A protein surface that mixes lysines, polar groups and exposed hydrophobic side chains poses a chemical problem: a binder must cover nonpolar area while compensating for the water it strips from everything else. Here that surface belongs to the ribosomal processing cysteine protease Prp of Mycoplasma genitalium, and the binder is an antibody Fv.

Target sequence: MIKINISQNFLVAKGHALFAEKGKDIVCAAISGIIFGGVAWFEPDKIEFTENKLVPSIALKLIDPTPNVAVAFSVITVQLKAIANSYPNHIVINEESYE

Starting design: VH: EVQLVESGGGLVQPGGSLRLSCAASGFTFSDYIMNWVRQAPGKGLEWVGEILSKLFRATTHYAESVKGRFTISRDDSKNSLYLQMNSLKTEDTAVYYCARELYDQGKDDDEELEEGPWGQGTTVTVSS VL: DIVMTQTPLSLSVTPGQPASISCKSSQSLLASDGKSALNWVLQKPGQSPQRLIYEASKRFSGVPDRFSGSGSGTDFTLKISRVEAEDVGVYYCMQTYADPTFGQGTKLEIK

Co-folded model of the target and the binder:
């Protein structure tokens, strides 16, 4: 089970499938690919990205997002929501409405 | 020296509220995931919830038995962890412990991790 | 939730003799890095819990080497090679693969 918390400008994910290796479940590989592949698109000064591999978790925070950065972030979150709808036993998403 | 000290326990009626505190010292509190764990009288241990570190937006997760009734928060400027308990039930009667999670300090795989202490616990009794 | 089942629930051991506690999980605790997310916790009488073992077999600093953990996936064992009086208490297995859950506990007593 991967737990994901999403708001307008941040994503926090926690779970043992976040750092998938070869031969992992295809759902876990999809989630990891969406998050880590998506993070690679951003310029380093546009985000803060933090990893904890011992208690497997990540945090992605947008820094003063431009429209392009906000769109890229929304593509990541839309894809995660699509997988969560199809595989509710693998991923749970909580959306937070902080302003 | 790493220390965790719980406080705020007491006797409360069903449906009531209580706020527990955990004072931390001897480590960089803002870097750590923190947990609440409880133990009903004569029973085993039960995880209550967690709060992630500052870098992870202090995100919280809860056991199903307390979700919607309990709220975990932290104040990193005061090195303090909190548990707000609302709509208390007799089943919530327990000793409540705070505990810090493991932290990867970049140590070699051959090095042993240090287990930080759990707090001494604070007792919550929910009774008519 | 992942259900953790311990056997035995109580143990009475002569000082200097070995002890063994079994823990079985309702699903695999094997993480993506090949390590099992299984911990052993001791609660001595009148004290707070303390973790002894993480990742099924790794001792925390300061834990005597007479304590050893083994197993992978769903079946785990804690062994004490020579039980001492200070080892009395309740031993719990605890999984951290998902939201943590504990076994029922095994009470260790000296006879």
């Amino acid at each position: 089970m991967i737990k994901i918390n999403i708001s307008q400008n941040f994503l926090v994910a926690k779970g043992h499938a976040l750092f998938a290796e070869k031969g992992k479940d295809i759902v876990c590989a999809a989630i990891s690919g969406i998050i880590f592949g998506g993070v690679a698109w951003f310029e380093p000064d546009k985000i803060e990205f933090t990893e904890n591999k011992l208690v497997p978790s990540i945090a992605l925070k947008l820094i003063d997002p431009t429209p392009n950065v906000a769109v890229a972030f929304s593509v990541i979150t839309v894809q995660l929501k699509a997988i969560a709808n199809s595989y509710p036993n693998h991923i749970v998403i909580n959306e937070e409405s902080y302003e | 020296e790493v220390q965790l000290v719980e406080s705020g326990g007491g006797l409360v009626q069903p449906g009531g509220s209580l706020r527990l505190s955990c004072a931390a010292s001897g480590f960089t509190f803002s870097d750590y995931i923190m947990n609440w764990v409880r133990q009903a009288p004569g029973k085993g241990l039960e995880w209550v919830g967690e709060i992630l570190s500052k870098l992870f937006r202090a995100t919280t997760h809860y056991a199903e038995s307390v979700k919607g009734r309990f709220t975990i928060s932290r104040d990193d400027s005061k090195n303090s962890l909190y548990l707000q308990m609302n709509s208390l039930k007799t089943e919530d009667t327990a000793v409540y412990y705070c505990a810090r999670e493991l932290y990867d300090q970049g140590k070699d795989d051959d090095e042993e991790l240090e287990e930080g202490p759990w707090g001494q616990g604070t007792t919550v009794t929910v009774s008519s | 939730d992942i259900v953790m089942t311990q056997t035995p629930l109580s143990l009475s051991v002569t000082p200097g003799q070995p002890a063994s506690i079994s823990c079985k999980s309702s699903q695999s605790l094997l993480a993506s890095d090949g390590k099992s997310a299984l911990n052993w916790v001791l609660q001595k009488p009148g004290q707070s819990p303390q973790r002894l073992i993480y990742e099924a077999s790794k001792r925390f600093s300061g834990v005597p080497d007479r304590f050893s953990g083994s197993g992978s996936g769903t079946d785990f064992t804690l062994k004490i090679s020579r039980v001492e009086a200070e080892d009395v208490g309740v031993y719990y297995c605890m999984q951290t693969y998902a939201d943590p859950t504990f076994g029922q506990g095994t009470k260790l007593e000296i006879k």

Residues are numbered sequentially along each chain, not by an antibody scheme. All structures and effects on binding are computed, so treat them as plausible estimates rather than measurements. Each mutant is built on and compared with the working design, the best one so far.

## Mutant 1

Heavy-chain L55A+R57V+L113I ranks higher and becomes the working design. Heavy-chain R57 sat close to the like charge of target K61. Valine keeps the contacts with target F10 and V12 and also rests against K61, plausibly relieving repulsion. A55 trades contact with target T50 for a backbone hydrogen bond to K61, and I113 reaches target L54. Any of these could contribute.

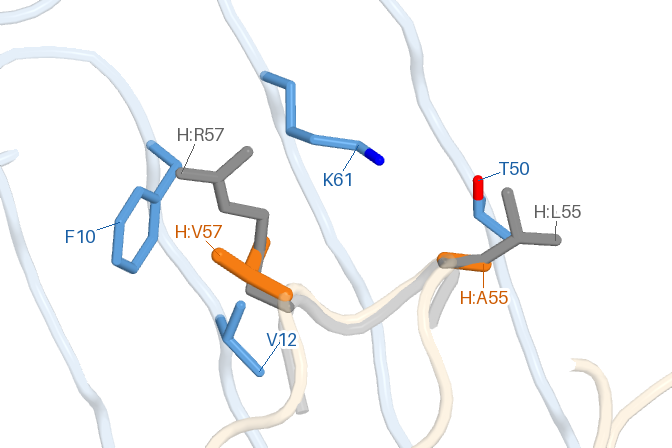
Heavy-chain R57V and L55A beside target F10, V12, T50 and K61, with old side chains gray, new ones orange and target residues blue. These views use one predicted model apiece and draw its polar contacts as dashes; the text goes by what most predictions agree on, which may be fewer bonds.

## Mutant 2

Heavy-chain A55L+V57F+I113L is a poorer predicted binder. Phenylalanine touches the same target residues as valine. L55 regains target T50 but loses the hydrogen bond to K61, while L113 only grazes target L54, so the reversions may be responsible.

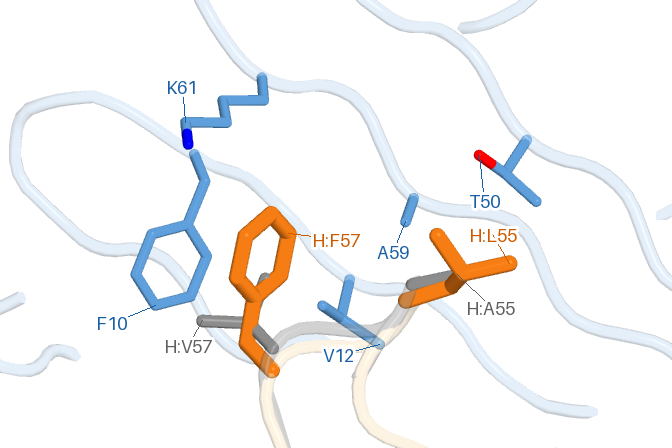
Heavy-chain V57F and A55L with target F10, V12, T50, A59 and K61.

## Mutant 3

Heavy-chain A55S with light-chain A98G is predicted to be tolerated, but is not kept. Serine, also small, preserves the backbone hydrogen bond to target K61. Light-chain position 98 makes no lasting contact either way.

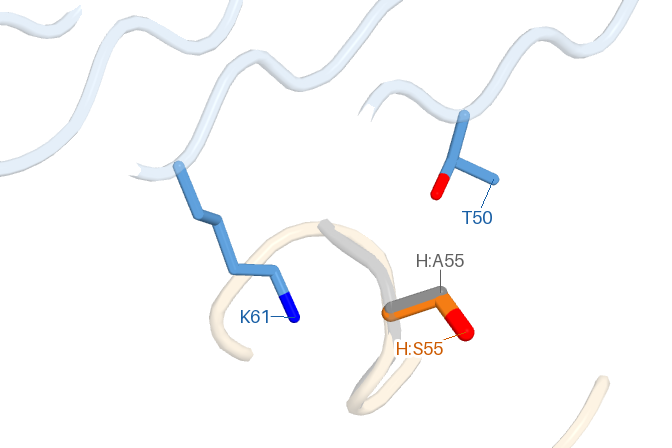
Heavy-chain A55S with target T50 and K61.

## Mutant 4

Heavy-chain V57F+D104N ranks about level, and the working design stands. F57 again covers target F10, V12 and K61, and N104 meets target L54. The hydrogen bond from heavy-chain A55 disappears without a net cost, suggesting that it is dispensable.

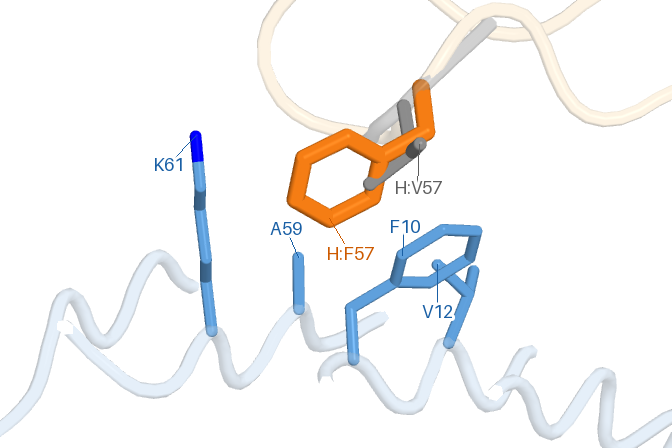
Heavy-chain V57F with target F10, V12, A59 and K61.

## Mutant 5

With heavy-chain I33E and light-chain E55M, the modelled interaction gets stronger, and both are carried forward. Position 33 exchanges nonpolar contact with target V55 for a salt bridge to target K14, which already pairs with heavy-chain E50. Light-chain position 55 only skims target L54 before and after. The salt bridge is the likeliest explanation, though it is not isolated, and heavy-chain K54 and L102 also gain backbone hydrogen bonds.

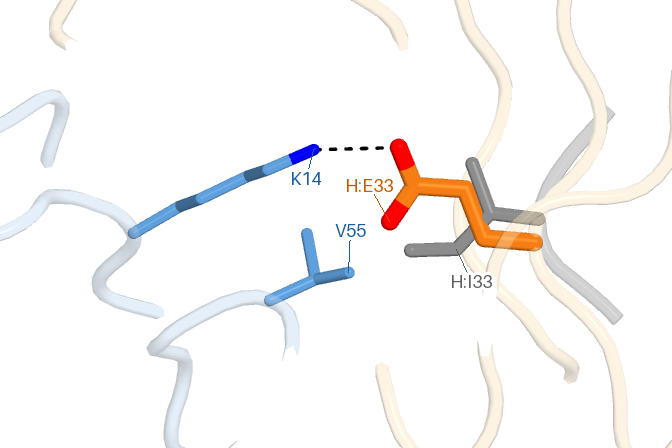
Heavy-chain I33E with target K14 and V55.

## Mutant 6

Heavy-chain F29I+E101I+L102P+G116A leaves the ranking about unchanged and is set aside. In CDR-H3, I101 loses target V55. P102, which has no backbone NH, loses a hydrogen bond to target N52 and contact with L54. Heavy-chain Y103 takes over L54, perhaps compensating. Positions 29 and 116 have no stable contacts.

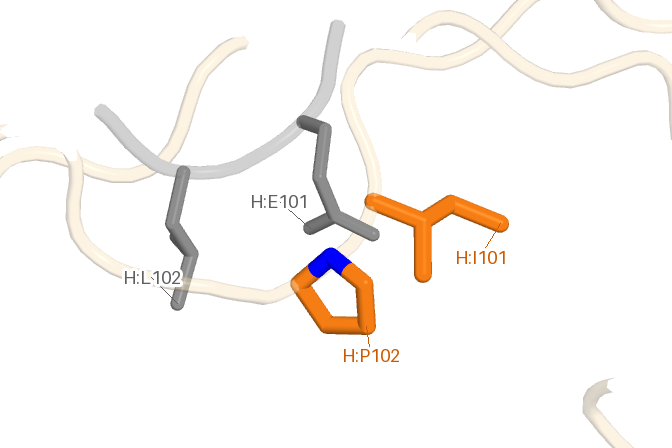
Heavy-chain L102P and E101I, with the old binder laid onto the new pose.

## Mutant 7

Heavy-chain E101I+L102P+G116A with light-chain L30V is predicted to be neutral and is not adopted. The same CDR-H3 contacts vanish, this time without Y103 stepping in, so they seem to matter little. Light-chain position 30 does not engage the target.

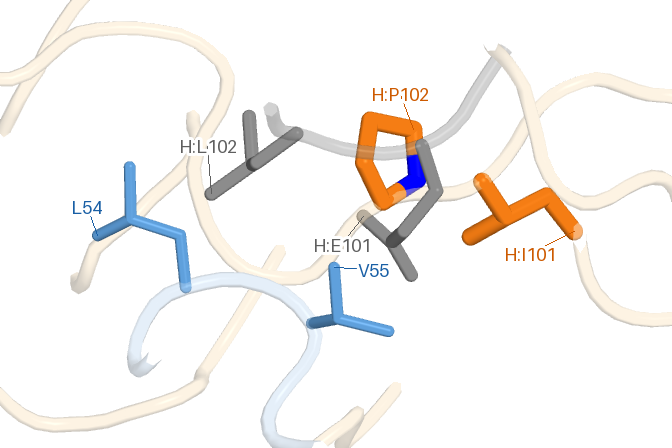
Heavy-chain L102P and E101I with target L54 and V55.

## Mutant 8

Heavy-chain L102P+G116A with light-chain L30V+A37S ranks slightly higher and becomes the working design. Light-chain A37 simply lay against target H16, whereas serine forms a hydrogen bond with it. P102 again gives up its contacts, and heavy-chain Y103 picks up target L54. The new hydrogen bond may explain the small gain, but this mutant also differs from the previous one in retaining heavy-chain E101.

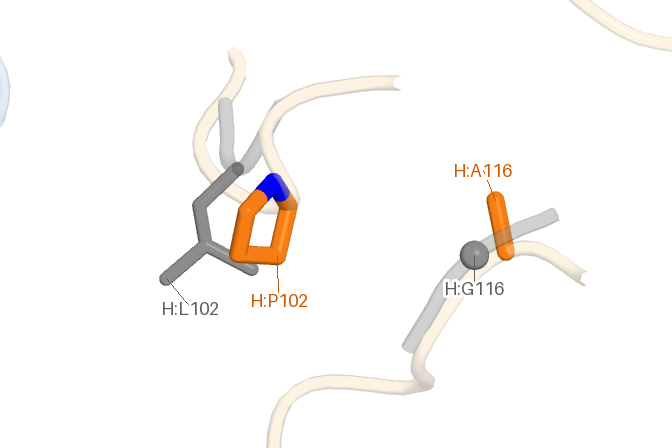
Heavy-chain L102P and G116A, with the old binder laid onto the new pose.

## Mutant 9

Heavy-chain F56I+K107F is predicted to be severely damaging, and no reliable binding pose emerges. F56 had spread across target V12, T50, N52, S57, I58 and A59, while K107 had no persistent contact. A smaller, branched isoleucine probably cannot replace the ring on these strands, although K107F may share the blame.

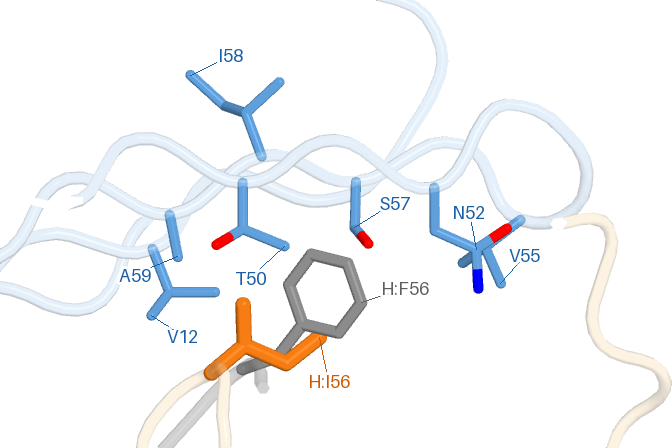
Heavy-chain F56I with target V12, T50, N52, V55, S57, I58 and A59.

## Mutant 10

Heavy-chain E50W+L52E ranks far lower, and its placement on the target is uncertain. Both original residues held target K14, E50 by a salt bridge and L52 by packing. Bulky tryptophan cannot supply the charge, and an acid at 52 apparently does not make up for it.

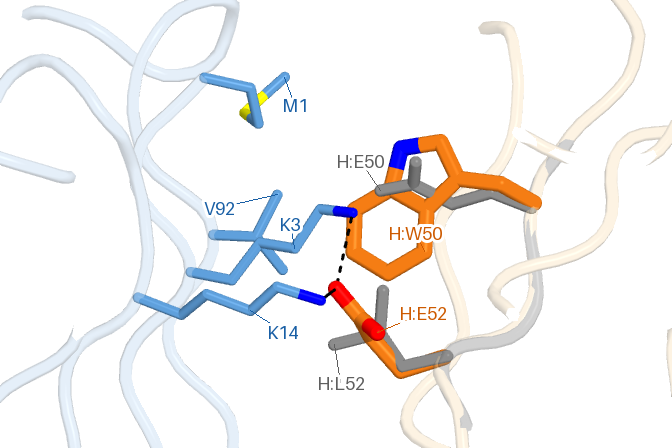
Heavy-chain L52E and E50W near target M1, K3, K14 and V92, with the old binder laid onto the new pose.

## Mutant 11

Heavy-chain V57M+G106M+K107M weakens the modelled interaction. M57 keeps valine's partners, and M106 finds none. M107 meets target L54 as heavy-chain Y103 leaves it, and heavy-chain A55 loses its hydrogen bond. These shifts do not clearly explain the decline.

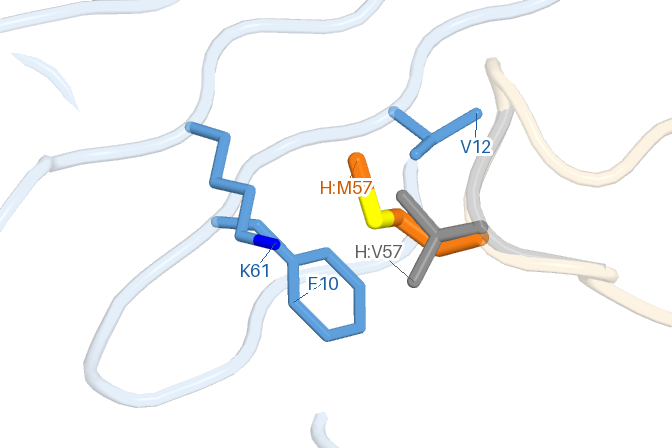
Heavy-chain V57M with target F10, V12 and K61.

## Mutant 12

Light-chain S32W+Y97L makes a poorer predicted binder. Tryptophan touches target H16, F19 and K53 and hydrogen bonds to the K53 backbone, while L97 stays on H16. However, light-chain A31 and S37 both lose hold of that histidine. A large side chain's new contacts may come at its neighbours' expense.

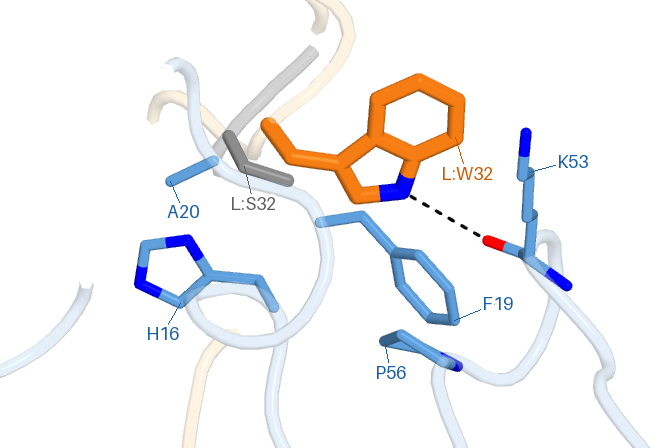
Light-chain S32W with target H16, F19, A20, K53 and P56.

## Mutant 13

Heavy-chain A55L+V57F+D108W+E112K ranks lower. L55 loses the hydrogen bond to target K61, F57 adds target A59, W108 reaches target T50 and E51, and K112 has no partner. Meanwhile heavy-chain L52 leaves target K14 and heavy-chain F56 leaves target N52, losses that may outweigh the extra aromatic contact.

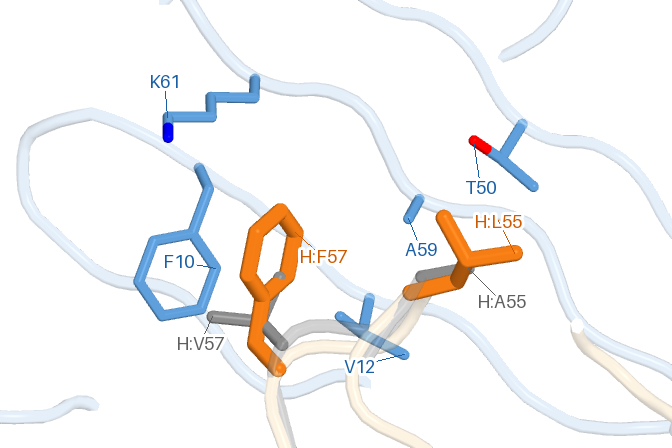
Heavy-chain V57F and A55L with target F10, V12, T50, A59 and K61.

## Mutant 14

With heavy-chain A55E and light-chain Y97Q+D99Y, the modelled interaction gets much weaker. Y99 still touches target K3 but cannot form aspartate's salt bridge, and Q97 scarcely reaches target H16. E55 keeps the backbone hydrogen bond and adds target T50, so the light-chain losses seem the likelier cause.

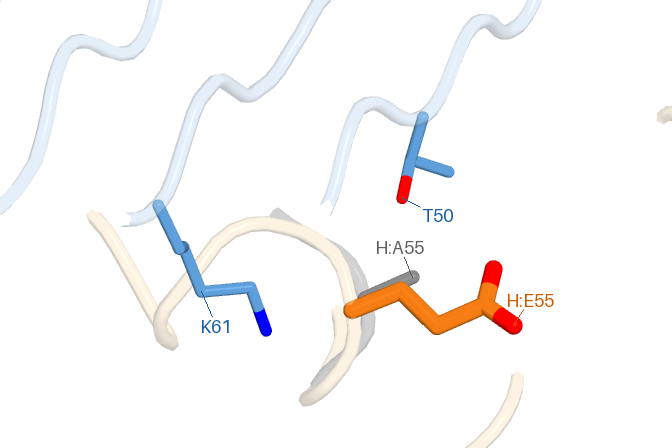
Heavy-chain A55E with target T50 and K61.

## Mutant 15

Heavy-chain A55K with light-chain A31Y is predicted to be damaging. K55 touches target T50 and keeps the backbone hydrogen bond, Y31 stays against target H16, and heavy-chain F56 loses target N52. Added bulk, or positive charge near target K61, could be responsible, but the contacts do not settle it.

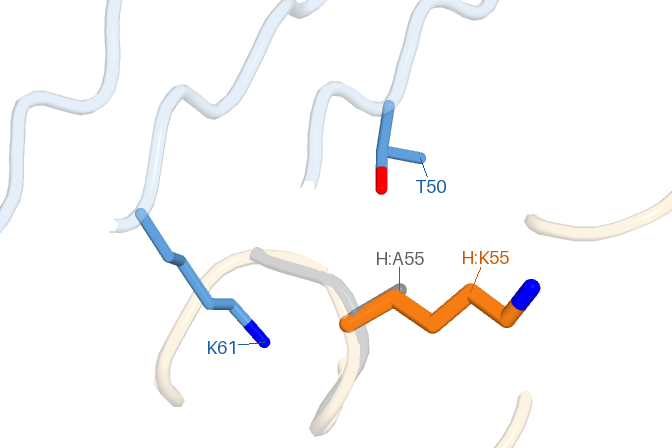
Heavy-chain A55K with target T50 and K61.

## What the target asks of a binder

The best design overall is mutant 8, a far better predicted binder than the start, with a confidently modelled interface. It carries heavy-chain I33E+L55A+R57V+L102P+L113I+G116A and light-chain L30V+A37S+E55M.

Final design: VH: EVQLVESGGGLVQPGGSLRLSCAASGFTFSDYEMNWVRQAPGKGLEWVGEILSKAFVATTHYAESVKGRFTISRDDSKNSLYLQMNSLKTEDTAVYYCAREPYDQGKDDDEEIEEAPWGQGTTVTVSS VL: DIVMTQTPLSLSVTPGQPASISCKSSQSLVASDGKSSLNWVLQKPGQSPQRLIYMASKRFSGVPDRFSGSGSGTDFTLKISRVEAEDVGVYYCMQTYADPTFGQGTKLEIK

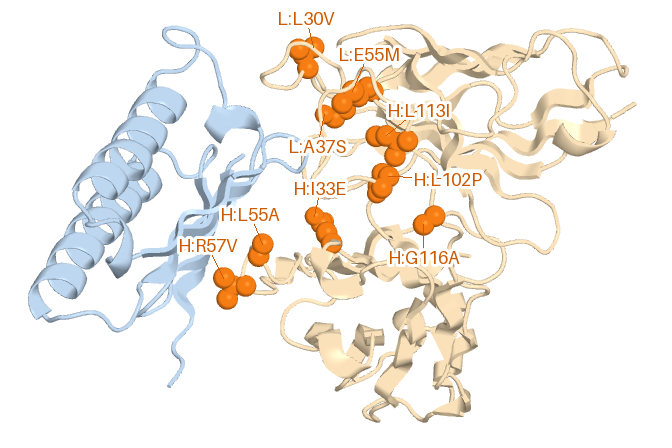
The final complex, with the target pale blue, the binder pale orange and side chains that differ from the start as orange spheres.

The predictions favor acids facing target K14 and K3: heavy-chain E33 and E50 for the former, supported by nonpolar L52, and light-chain D99 for the latter. Over the target's strands they favor an aromatic heavy-chain F56, flanked by a small alanine or serine at 55 and a hydrophobic residue such as valine at 57. Around target H16 and F19, they favor small light-chain residues at 31 and 32, a hydrogen-bonding serine at 37 and tyrosine at 97. Heavy-chain positions 101 and 102 appear more forgiving.

Because the substitutions come in groups, these preferences remain inferences. They argue against placing positive charge near target K61, giving up the salt bridges or the heavy-chain F56 ring, and adding bulk that displaces existing contacts.